Side-chain swaps in a minibinder against a Methylophaga FCP1 homology protein

The target is an FCP1 homology domain-containing protein from Methylophaga.

Target sequence: MEDLTLALDLEGVLITNAYTQLPRPGLMSFLVECVSIFGQNNLCIFTRVEEQLFRQIAHKLRDDNKVPDWFPDIRYIDWVGEHKDLRFVDDDIDRVIIIDDYPPYIKQSQKHRLIPIKQYTDPYSHESPDDTDDELSFVLKKLLNYIQ

Starting binder: MTEQERRIERARRVIYYFLAQYFGPGRREPRRRFESVEDKAAYHLRAFREALDSGDEGADPEDRRILREARRFVRENAGLLRLDPLLSLIVR

Predicted structure:
């Protein structure tokens, strides 16, 4: 897909959070398909997690074979403020699609570029993560429909 | 991995769940950024300990639920939590 950038939140979207770092079901195949759709250079991480910590998490995920080898080197969006302003990604926000589990991060004027996703959390006091979560498959179908 | 190590790991997941909910987006998300998960956890465990000790649950029902559940969990698992250097920060 020429000239479109996919911005991905980390916590609650790809993994549970920076503490538990559990990969969401379907993470590997989702990232592979995102490269197929957008091209590797058109994917970025847009997260409140500090870059050095993100890179550490990404390396661990790769070492555990949970993400593609390129993932630790993905473009990281350096941003400030209370909102994930898509202009940090591209001056033309109509070239940006963002996936995020917390819609209030996105400016009202940019909400038409948001694909919301249900937050992925590790339930406390259980022994395994929710393996039945299929939200990444659902979002991928939405992405394919938008770009044809 | 021993059974005790498995129990500590499960307890860590529960404590981390409480931290993620109490200090997440729109809920006391820190302005400070952390370069390691251990530093982030230590910082939040100390702050959470103060919240657990205060008795002031605030007006938000979700905060009240989190604090009550966390107090119960910490009380019921104090001995286990003390075995881990990091998790011991949440126990007196």
């Amino acid at each position: 897909m020429e000239d479109l950038t996919l911005a991905l939140d980390l916590e609650g979207v790809l993994i549970t959070n920076a503490y538990t770092q559990l990969p969401r079901p379907g993470l590997m195949s989702f990232l592979v398909e995102c490269v197929s759709i957008f091209g590797q250079n058109n994917l970025c991480i847009f997260t409140r997690v500090e870059e050095q910590l993100f890179r550490q998490i990404a390396h661990k995920l790769r070492d555990d074979n949970k993400v593609p080898d390129w993932f630790p080197d993905i473009r990281y969006i350096d941003w400030v403020g209370e909102h994930k302003d898509l202009r940090f990604v591209d001056d033309d926000i109509d070239r940006v699609i963002i996936i995020d589990d917390y819609p209030p991060y996105i400016k009202q004027s940019q909400k038409h570029r948001l694909i919301p996703i249900k937050q992925y959390t590790d339930p406390y006091s259980h022994e395994s993560p929710d393996d039945t979560d299929d939200e990444l498959s659902f979002v991928l179908k939405k992405l394919l429909n938008y770009i044809q | 991995m021993t059974e005790q190590e498995r129990r500590i790991e499960r307890a860590r997941r529960v404590i981390y769940y409480f931290l993620a909910q109490y200090f997440g987006p729109g809920r006391r998300e820190p302005r400070r950024r952390f370069e390691s998960v251990e530093d982030k956890a230590a910082y939040h465990l100390r702050a959470f300990r103060e919240a657990l000790d205060s008795g002031d649950e605030g007006a938000d029902p979700e905060d009240r639920r989190i604090l009550r559940e966390a107090r119960r969990f910490v009380r019921e698992n104090a001995g286990l939590l003390r075995l881990d250097p990091l998790l011991s920060l949440i126990v007196r």

Every structure and binding outcome here comes from prediction, and none has been measured.

Basically, p.Tyr16Thr pushes predicted binding downward from the starting design. Binder Tyr16, in helix 1, lies against target Tyr19 and Thr20, while the shorter threonine reaches only Tyr19. Binder Arg13 also trades a hydrogen bond to the backbone of target Glu127 for contact with target Leu22. The ring probably covers this patch better, and the starting design stays.

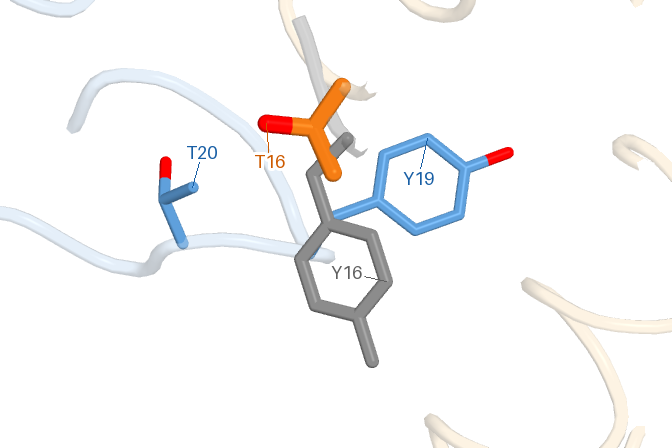
p.Tyr16Thr beside target Tyr19 and Thr20, with the old side chain gray, the new one orange and target residues blue. Here and below, any dashes link polar atoms that lie close in one sampled model; only those that persist from model to model count as bonds in the text.

With p.Ala47Leu + p.Asp60Pro in place, predicted binding is stronger than for the starting design. Neither binder position, 47 in helix 2 or 60 in a loop, holds a lasting target contact before or after. Elsewhere, binder Arg31 gains a hydrogen bond to the backbone of target Trp79, and binder Glu29 stops packing against target Arg48. Leucine may fill out the fold and proline may stiffen the loop, but their effects cannot be separated. Both are carried forward in the best design so far.

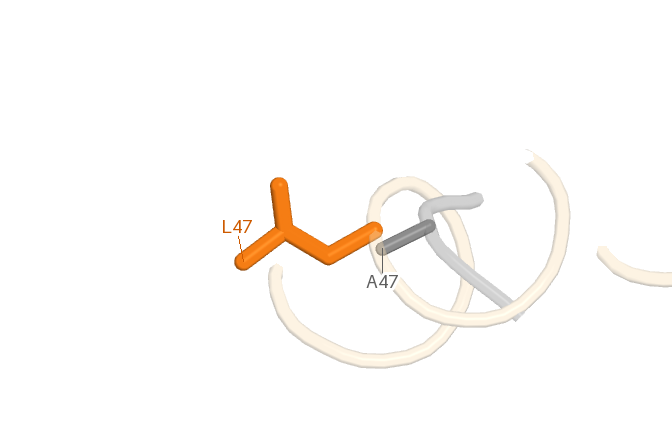
p.Ala47Leu, with no target residue near enough to draw.

Under the p.Glu35Asn + p.Lys40Asn variant, interaction with the target is expected to be strongly disfavoured. Binder loop residue 35 keeps its backbone hydrogen bond to target Gln56. In helix 2, binder Lys40 rests against target Tyr19 and Leu53, but asparagine retains only Leu53. Losing lysine's long hydrocarbon stem beside an aromatic ring is a plausible cost, though either swap could contribute.

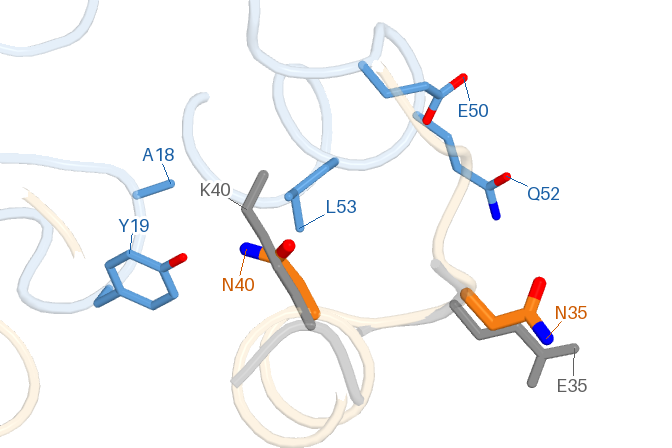
p.Glu35Asn + p.Lys40Asn with target Ala18, Tyr19, Glu50, Gln52 and Leu53.

The binder with p.Glu35Thr is predicted to underperform the best design so far. Threonine keeps the backbone bond to target Gln56 and even adds contact with target Gln52, so the contacts do not explain the drop.

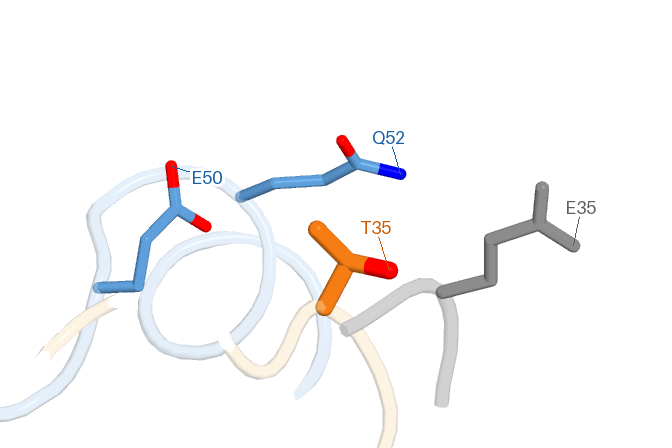
p.Glu35Thr near target Glu50 and Gln52.

The modelled complex with the binder bearing p.Arg31Gln is likely looser than with the best design so far. From its loop, binder Arg31 hydrogen-bonds to target Tyr76 and to the backbones of target Arg48 and Trp79. Glutamine holds none of these, presumably because it lacks arginine's reach and broad fan of hydrogen-bond donors.

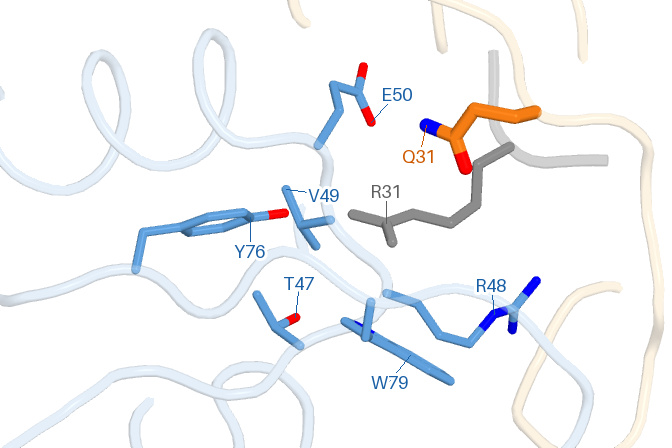
p.Arg31Gln among target Arg48, Tyr76, Trp79 and their neighbours.

Basically, p.Phe34Leu + p.Val37Met pushes predicted binding sharply downward. Binder Phe34, in the loop, only grazes target Glu50 and Gln52, while binder Val37, in helix 2, sits against target Leu53. The variant cannot be placed reliably on the target, so its contacts are unknown. Both swaps stay hydrophobic, which suggests that shape matters at one or both sites.

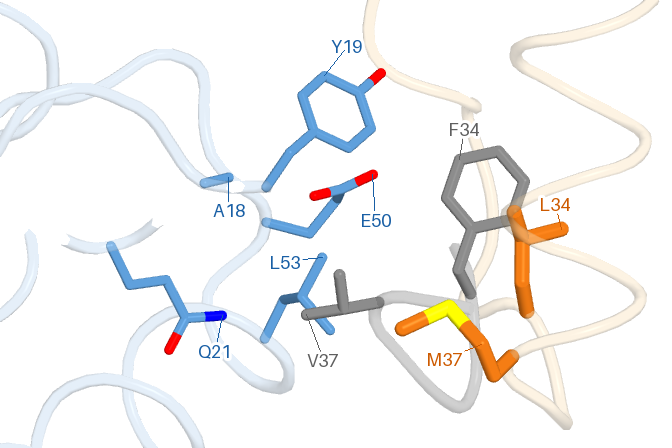
p.Phe34Leu + p.Val37Met laid onto the earlier design's pose, near target Tyr19, Glu50 and Leu53.

With p.Glu69His in place, computed binding is much weaker than for the best design so far. Binder Glu69, in helix 3, hydrogen-bonds to target Tyr124 in the starting model, but in the current background neither it nor histidine keeps a consistent target contact. The swap removes a negative charge and adds a ring, yet the contacts leave the large loss unexplained.

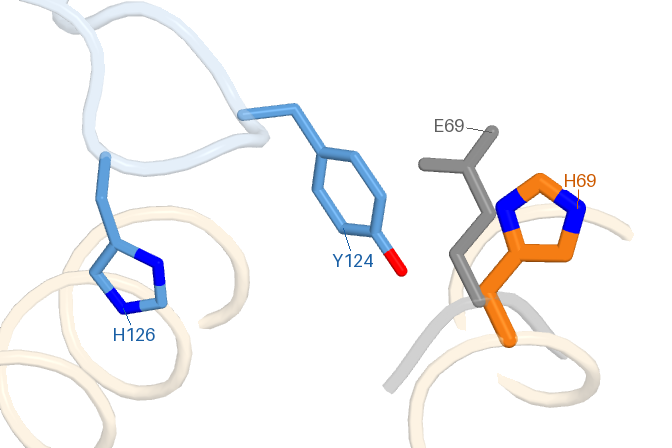
p.Glu69His near target Tyr124 and His126.

Under the p.Glu69Asp variant, the predicted interaction is essentially unaffected. Aspartate likewise has no regular partner on the target. Set beside the histidine result, this hints that negative charge matters more here than length. The binder keeps Glu69.

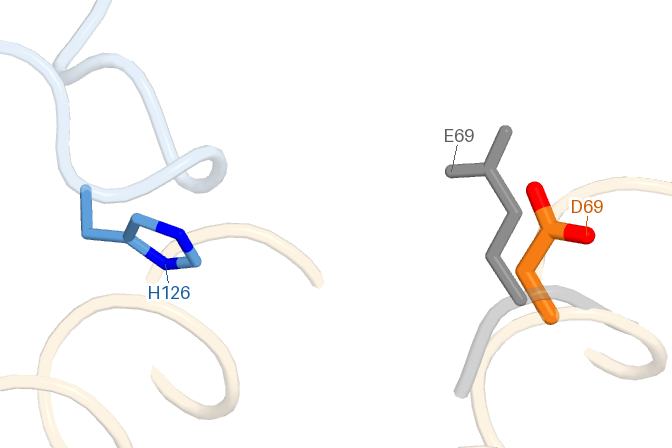
p.Glu69Asp near target His126.

The binder with p.Tyr16Trp is predicted to fall far short of the best design so far. Tryptophan still meets target Tyr19 and Thr20, but binder Lys40 loses its contact with that same Tyr19. The larger ring may disturb packing around the target tyrosine. With threonine also losing, binder position 16 seems to need a particular fit.

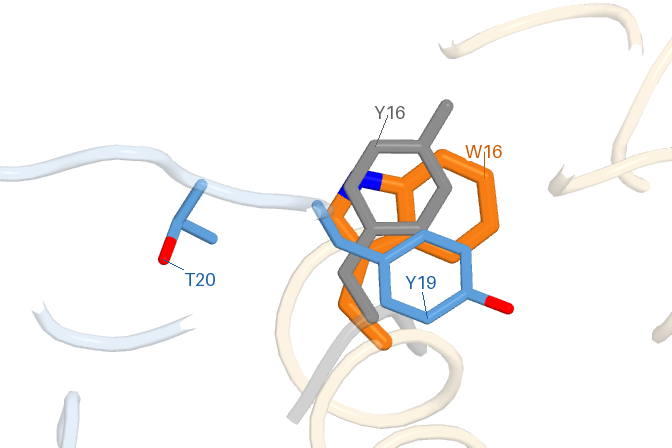
p.Tyr16Trp beside target Tyr19 and Thr20.

The complex with the binder bearing p.Arg13Lys is predicted to be looser than with the best design so far. Binder Arg13, in helix 1, forms a salt bridge with target Asp122, whereas lysine merely brushes target Thr20 and Asp122. New packing between binder Arg31 and target Trp79 does not compensate. Positive charge alone appears insufficient without arginine's longer, forked tip.

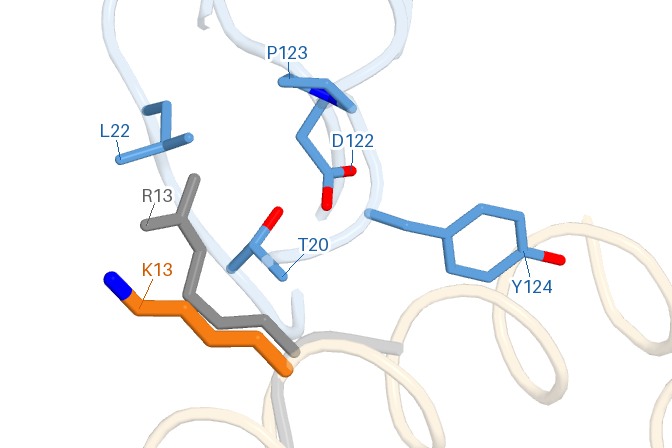
p.Arg13Lys with target Thr20, Leu22, Asp122, Pro123 and Tyr124.

Basically, p.Glu35Asp leaves predicted binding about where it is. The hydrogen bond to target Gln56 uses the binder's backbone and survives the shortening. Aspartate also keeps the charge that threonine and asparagine remove, which may be why it is tolerated. Binder Glu35 stays.

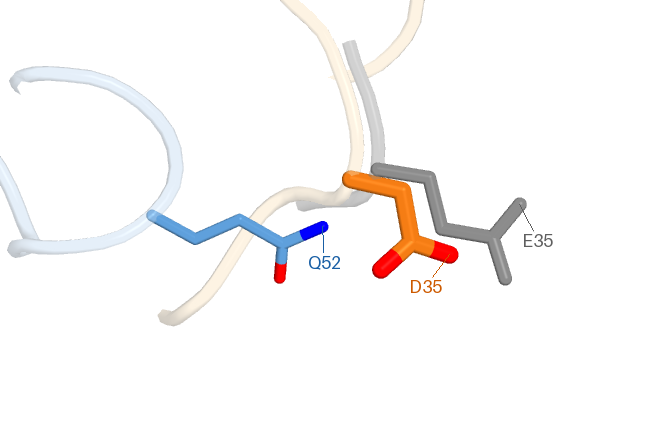
p.Glu35Asp near target Gln52.

With p.Arg13Met in place, modelled binding is far weaker than for the best design so far. Methionine settles against target Thr20 and cannot form the salt bridge to target Asp122, while binder Tyr16 loses its own contact with Thr20. The swap probably costs both an ion pair and some neighbouring packing.

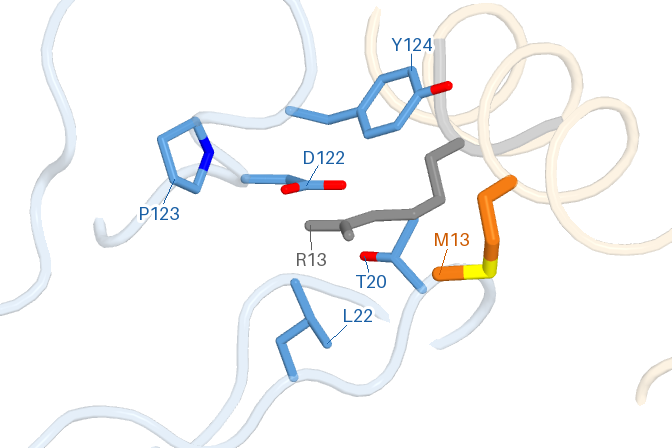
p.Arg13Met with target Thr20, Leu22, Asp122, Pro123 and Tyr124.

Under the p.Tyr16Glu + p.Ala20Thr variant, interaction is predicted to be heavily disfavoured. Beforehand, binder Tyr16 covers target Tyr19 and Thr20, and binder Ala20, a helical turn along, tucks against target Asn17. Afterwards, no trustworthy binding arrangement emerges. A charge replacing a ring, or a branched side chain replacing a methyl, could each spoil this face of helix 1.

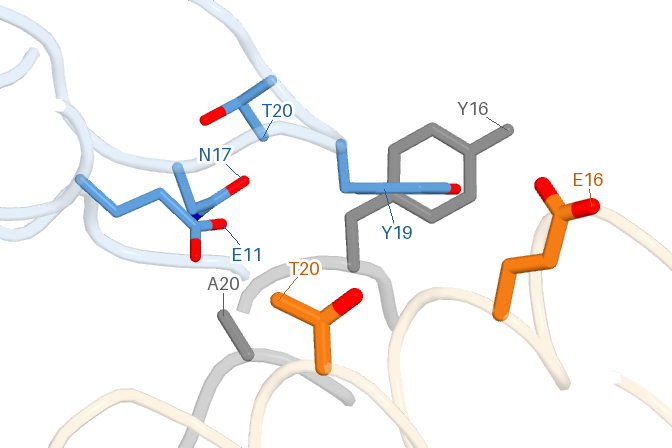
p.Tyr16Glu + p.Ala20Thr with target Glu11, Asn17, Tyr19 and Thr20.

The binder with p.Leu19Ala + p.Arg31Glu is expected to underperform the best design so far. Trimming binder Leu19, in helix 1, removes its contact with target Tyr19. Glutamate at binder position 31 cannot donate hydrogen bonds as arginine does, and the links to target Arg48, Tyr76 and Trp79 vanish. Binder Arg13, Tyr17 and Glu35 pick up target Leu22, Thr121 and Gln52 respectively, but these gains apparently fail to cover the combined loss.

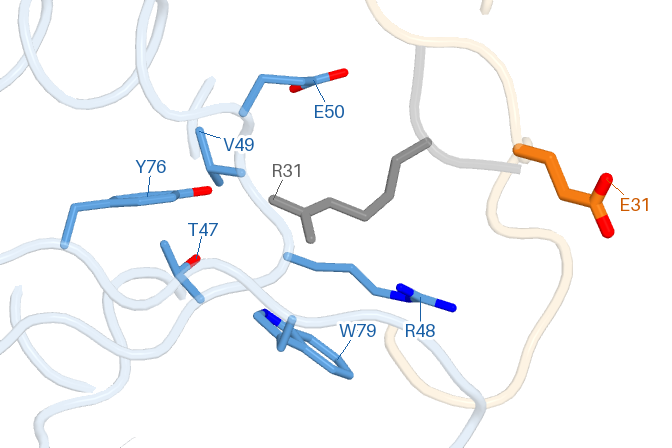
p.Arg31Glu among target Arg48, Glu50, Tyr76 and Trp79.

The modelled complex with the binder bearing p.Arg13Glu + p.Glu29Asp is likely much looser than with the best design so far. Binder residue 13 loses its salt bridge to target Asp122, and binder Tyr16 again slips off target Thr20. In the loop, binder residue 29 goes from skimming target Arg48 to bonding with it through its own backbone. Placing an acid near Asp122 is the likelier culprit given the other swaps at 13, although this pair does not isolate it.

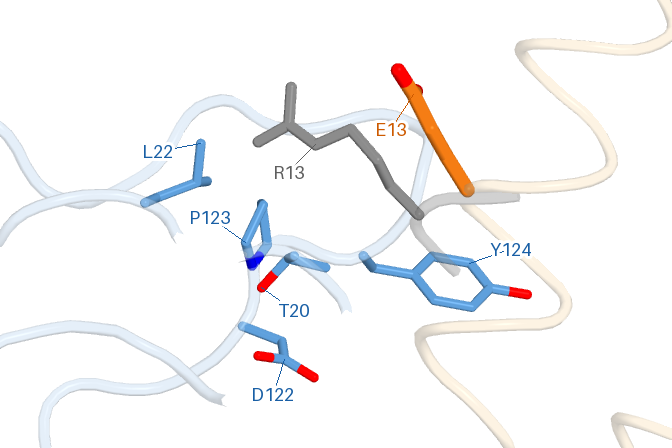
p.Arg13Glu with target Thr20, Leu22, Asp122, Pro123 and Tyr124.

Basically, p.Pro25Trp pushes computed binding downward. Binder Pro25, in the loop, nestles against target Tyr102 and Tyr105, while tryptophan manages only a glancing touch on Tyr102. Proline's compact ring often pairs well with aromatic faces and also restrains the backbone, and either property could matter here.

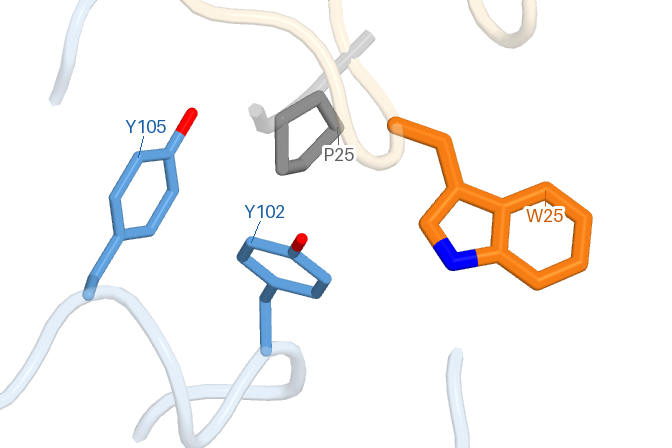
p.Pro25Trp beside target Tyr102 and Tyr105.

With p.Lys40Tyr in place, predicted binding is stronger than for the best design so far. Tyrosine keeps lysine's contacts with target Tyr19 and Leu53 and adds target Ala18. The backbone of binder Gly24 also gains a hydrogen bond to target Arg48, while binder Ala41 leaves target Tyr19. A broad ring probably covers this largely nonpolar patch better than lysine or the short asparagine. The swap joins the best design so far.

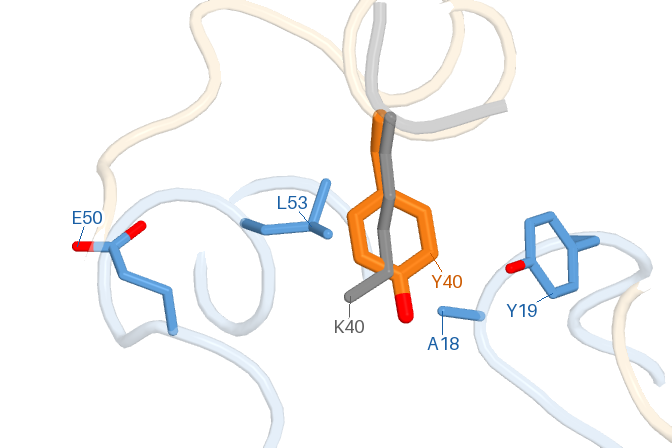
p.Lys40Tyr with target Ala18, Tyr19, Glu50 and Leu53.

Under the p.Ala20Met + p.Pro25Gln variant, interaction is expected to be disfavoured relative to that updated design. Binder Ala20 touches target Asn17 and Tyr19; methionine keeps Asn17 but exchanges Tyr19 for target Glu11 and Gln119. Glutamine at binder position 25 keeps target Tyr102 and loses Tyr105. Other contacts shift both ways: binder Gln21 gains a bond to target Gln119, for example, while binder Gly24 loses its bond to target Arg48. The result fits a preference for proline at 25, but methionine may share the blame.

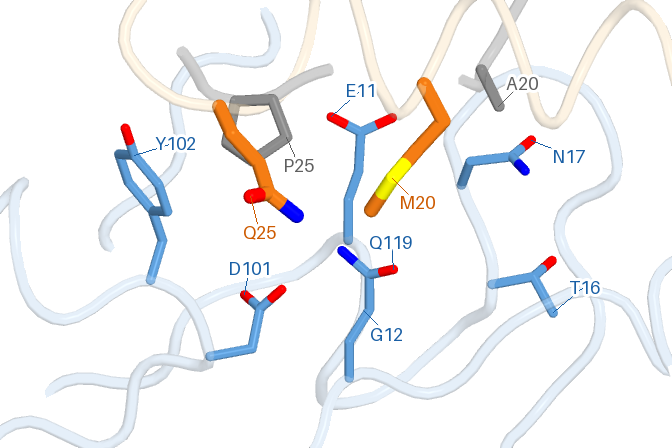
p.Ala20Met + p.Pro25Gln with target Glu11, Asn17, Tyr102 and Gln119.

The binder with p.Phe23Asp + p.Arg27Val is predicted to roughly match the best design so far. Both original loop residues hydrogen-bond to target Arg48 through their backbones. Aspartate instead forms a salt bridge with Arg48 and a hydrogen bond to target Tyr105, and valine leans on Arg48. Helix 1 gains hydrogen bonds to target Arg48 and Gln119 but gives up some packing on target Tyr19, Thr20 and Pro123. The gains and losses may cancel, and the pair is not kept.

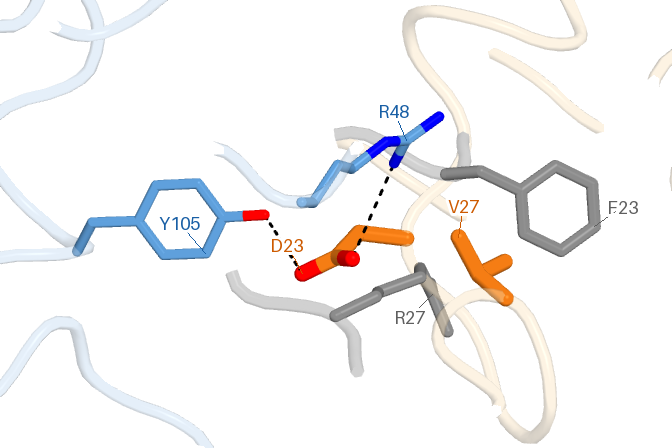
p.Phe23Asp + p.Arg27Val near target Arg48 and Tyr105, with the old binder laid onto the new pose.

The best design overall carries p.Lys40Tyr + p.Ala47Leu + p.Asp60Pro. It is predicted to bind far better than the starting design, with a confidently modelled interface.

Final binder: MTEQERRIERARRVIYYFLAQYFGPGRREPRRRFESVEDYAAYHLRLFREALDSGDEGAPPEDRRILREARRFVRENAGLLRLDPLLSLIVR

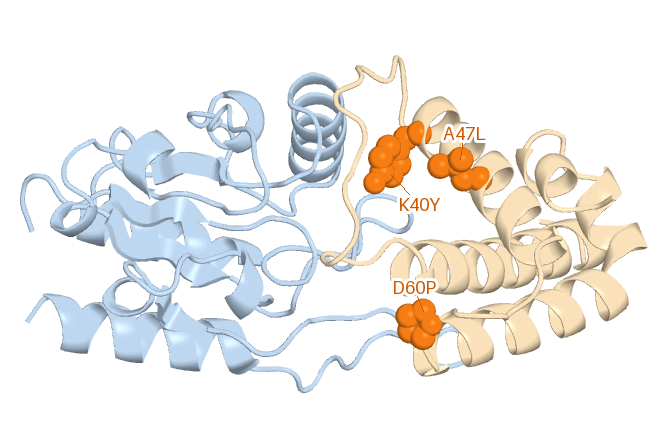
The whole final complex, with the target pale blue, the binder pale orange and side chains that differ from the start as orange spheres.

For this target, the predictions favour well-fitted aromatic and nonpolar packing around target Tyr19, supplied by binder Tyr16, Leu19, Ala20 and Tyr40, with binder His44 adding a hydrogen bond. Binder Val37 and Tyr40 cover target Leu53, while binder Val14, Tyr17 and Phe18 gather on target Tyr124, although those helix 1 residues are never varied. Arginine is preferred at binder position 13, to pair with target Asp122, and at 31, to reach the backbone of target Trp79. The binder loop does best with proline at 25 against target Tyr102 and Tyr105. It also offers backbone hydrogen bonds to target Arg48, and its Arg28, Glu29 and Arg33 form salt bridges with target Glu82, Arg48 and Glu50 respectively.

The predictions also favour keeping binder Leu47 and Pro60 together and an acid at binder positions 35 and 69, for reasons the contacts do not show. They argue against replacing binder Arg13, Pro25 or Arg31, shrinking or enlarging Tyr16, or changing Phe34 and Val37 together.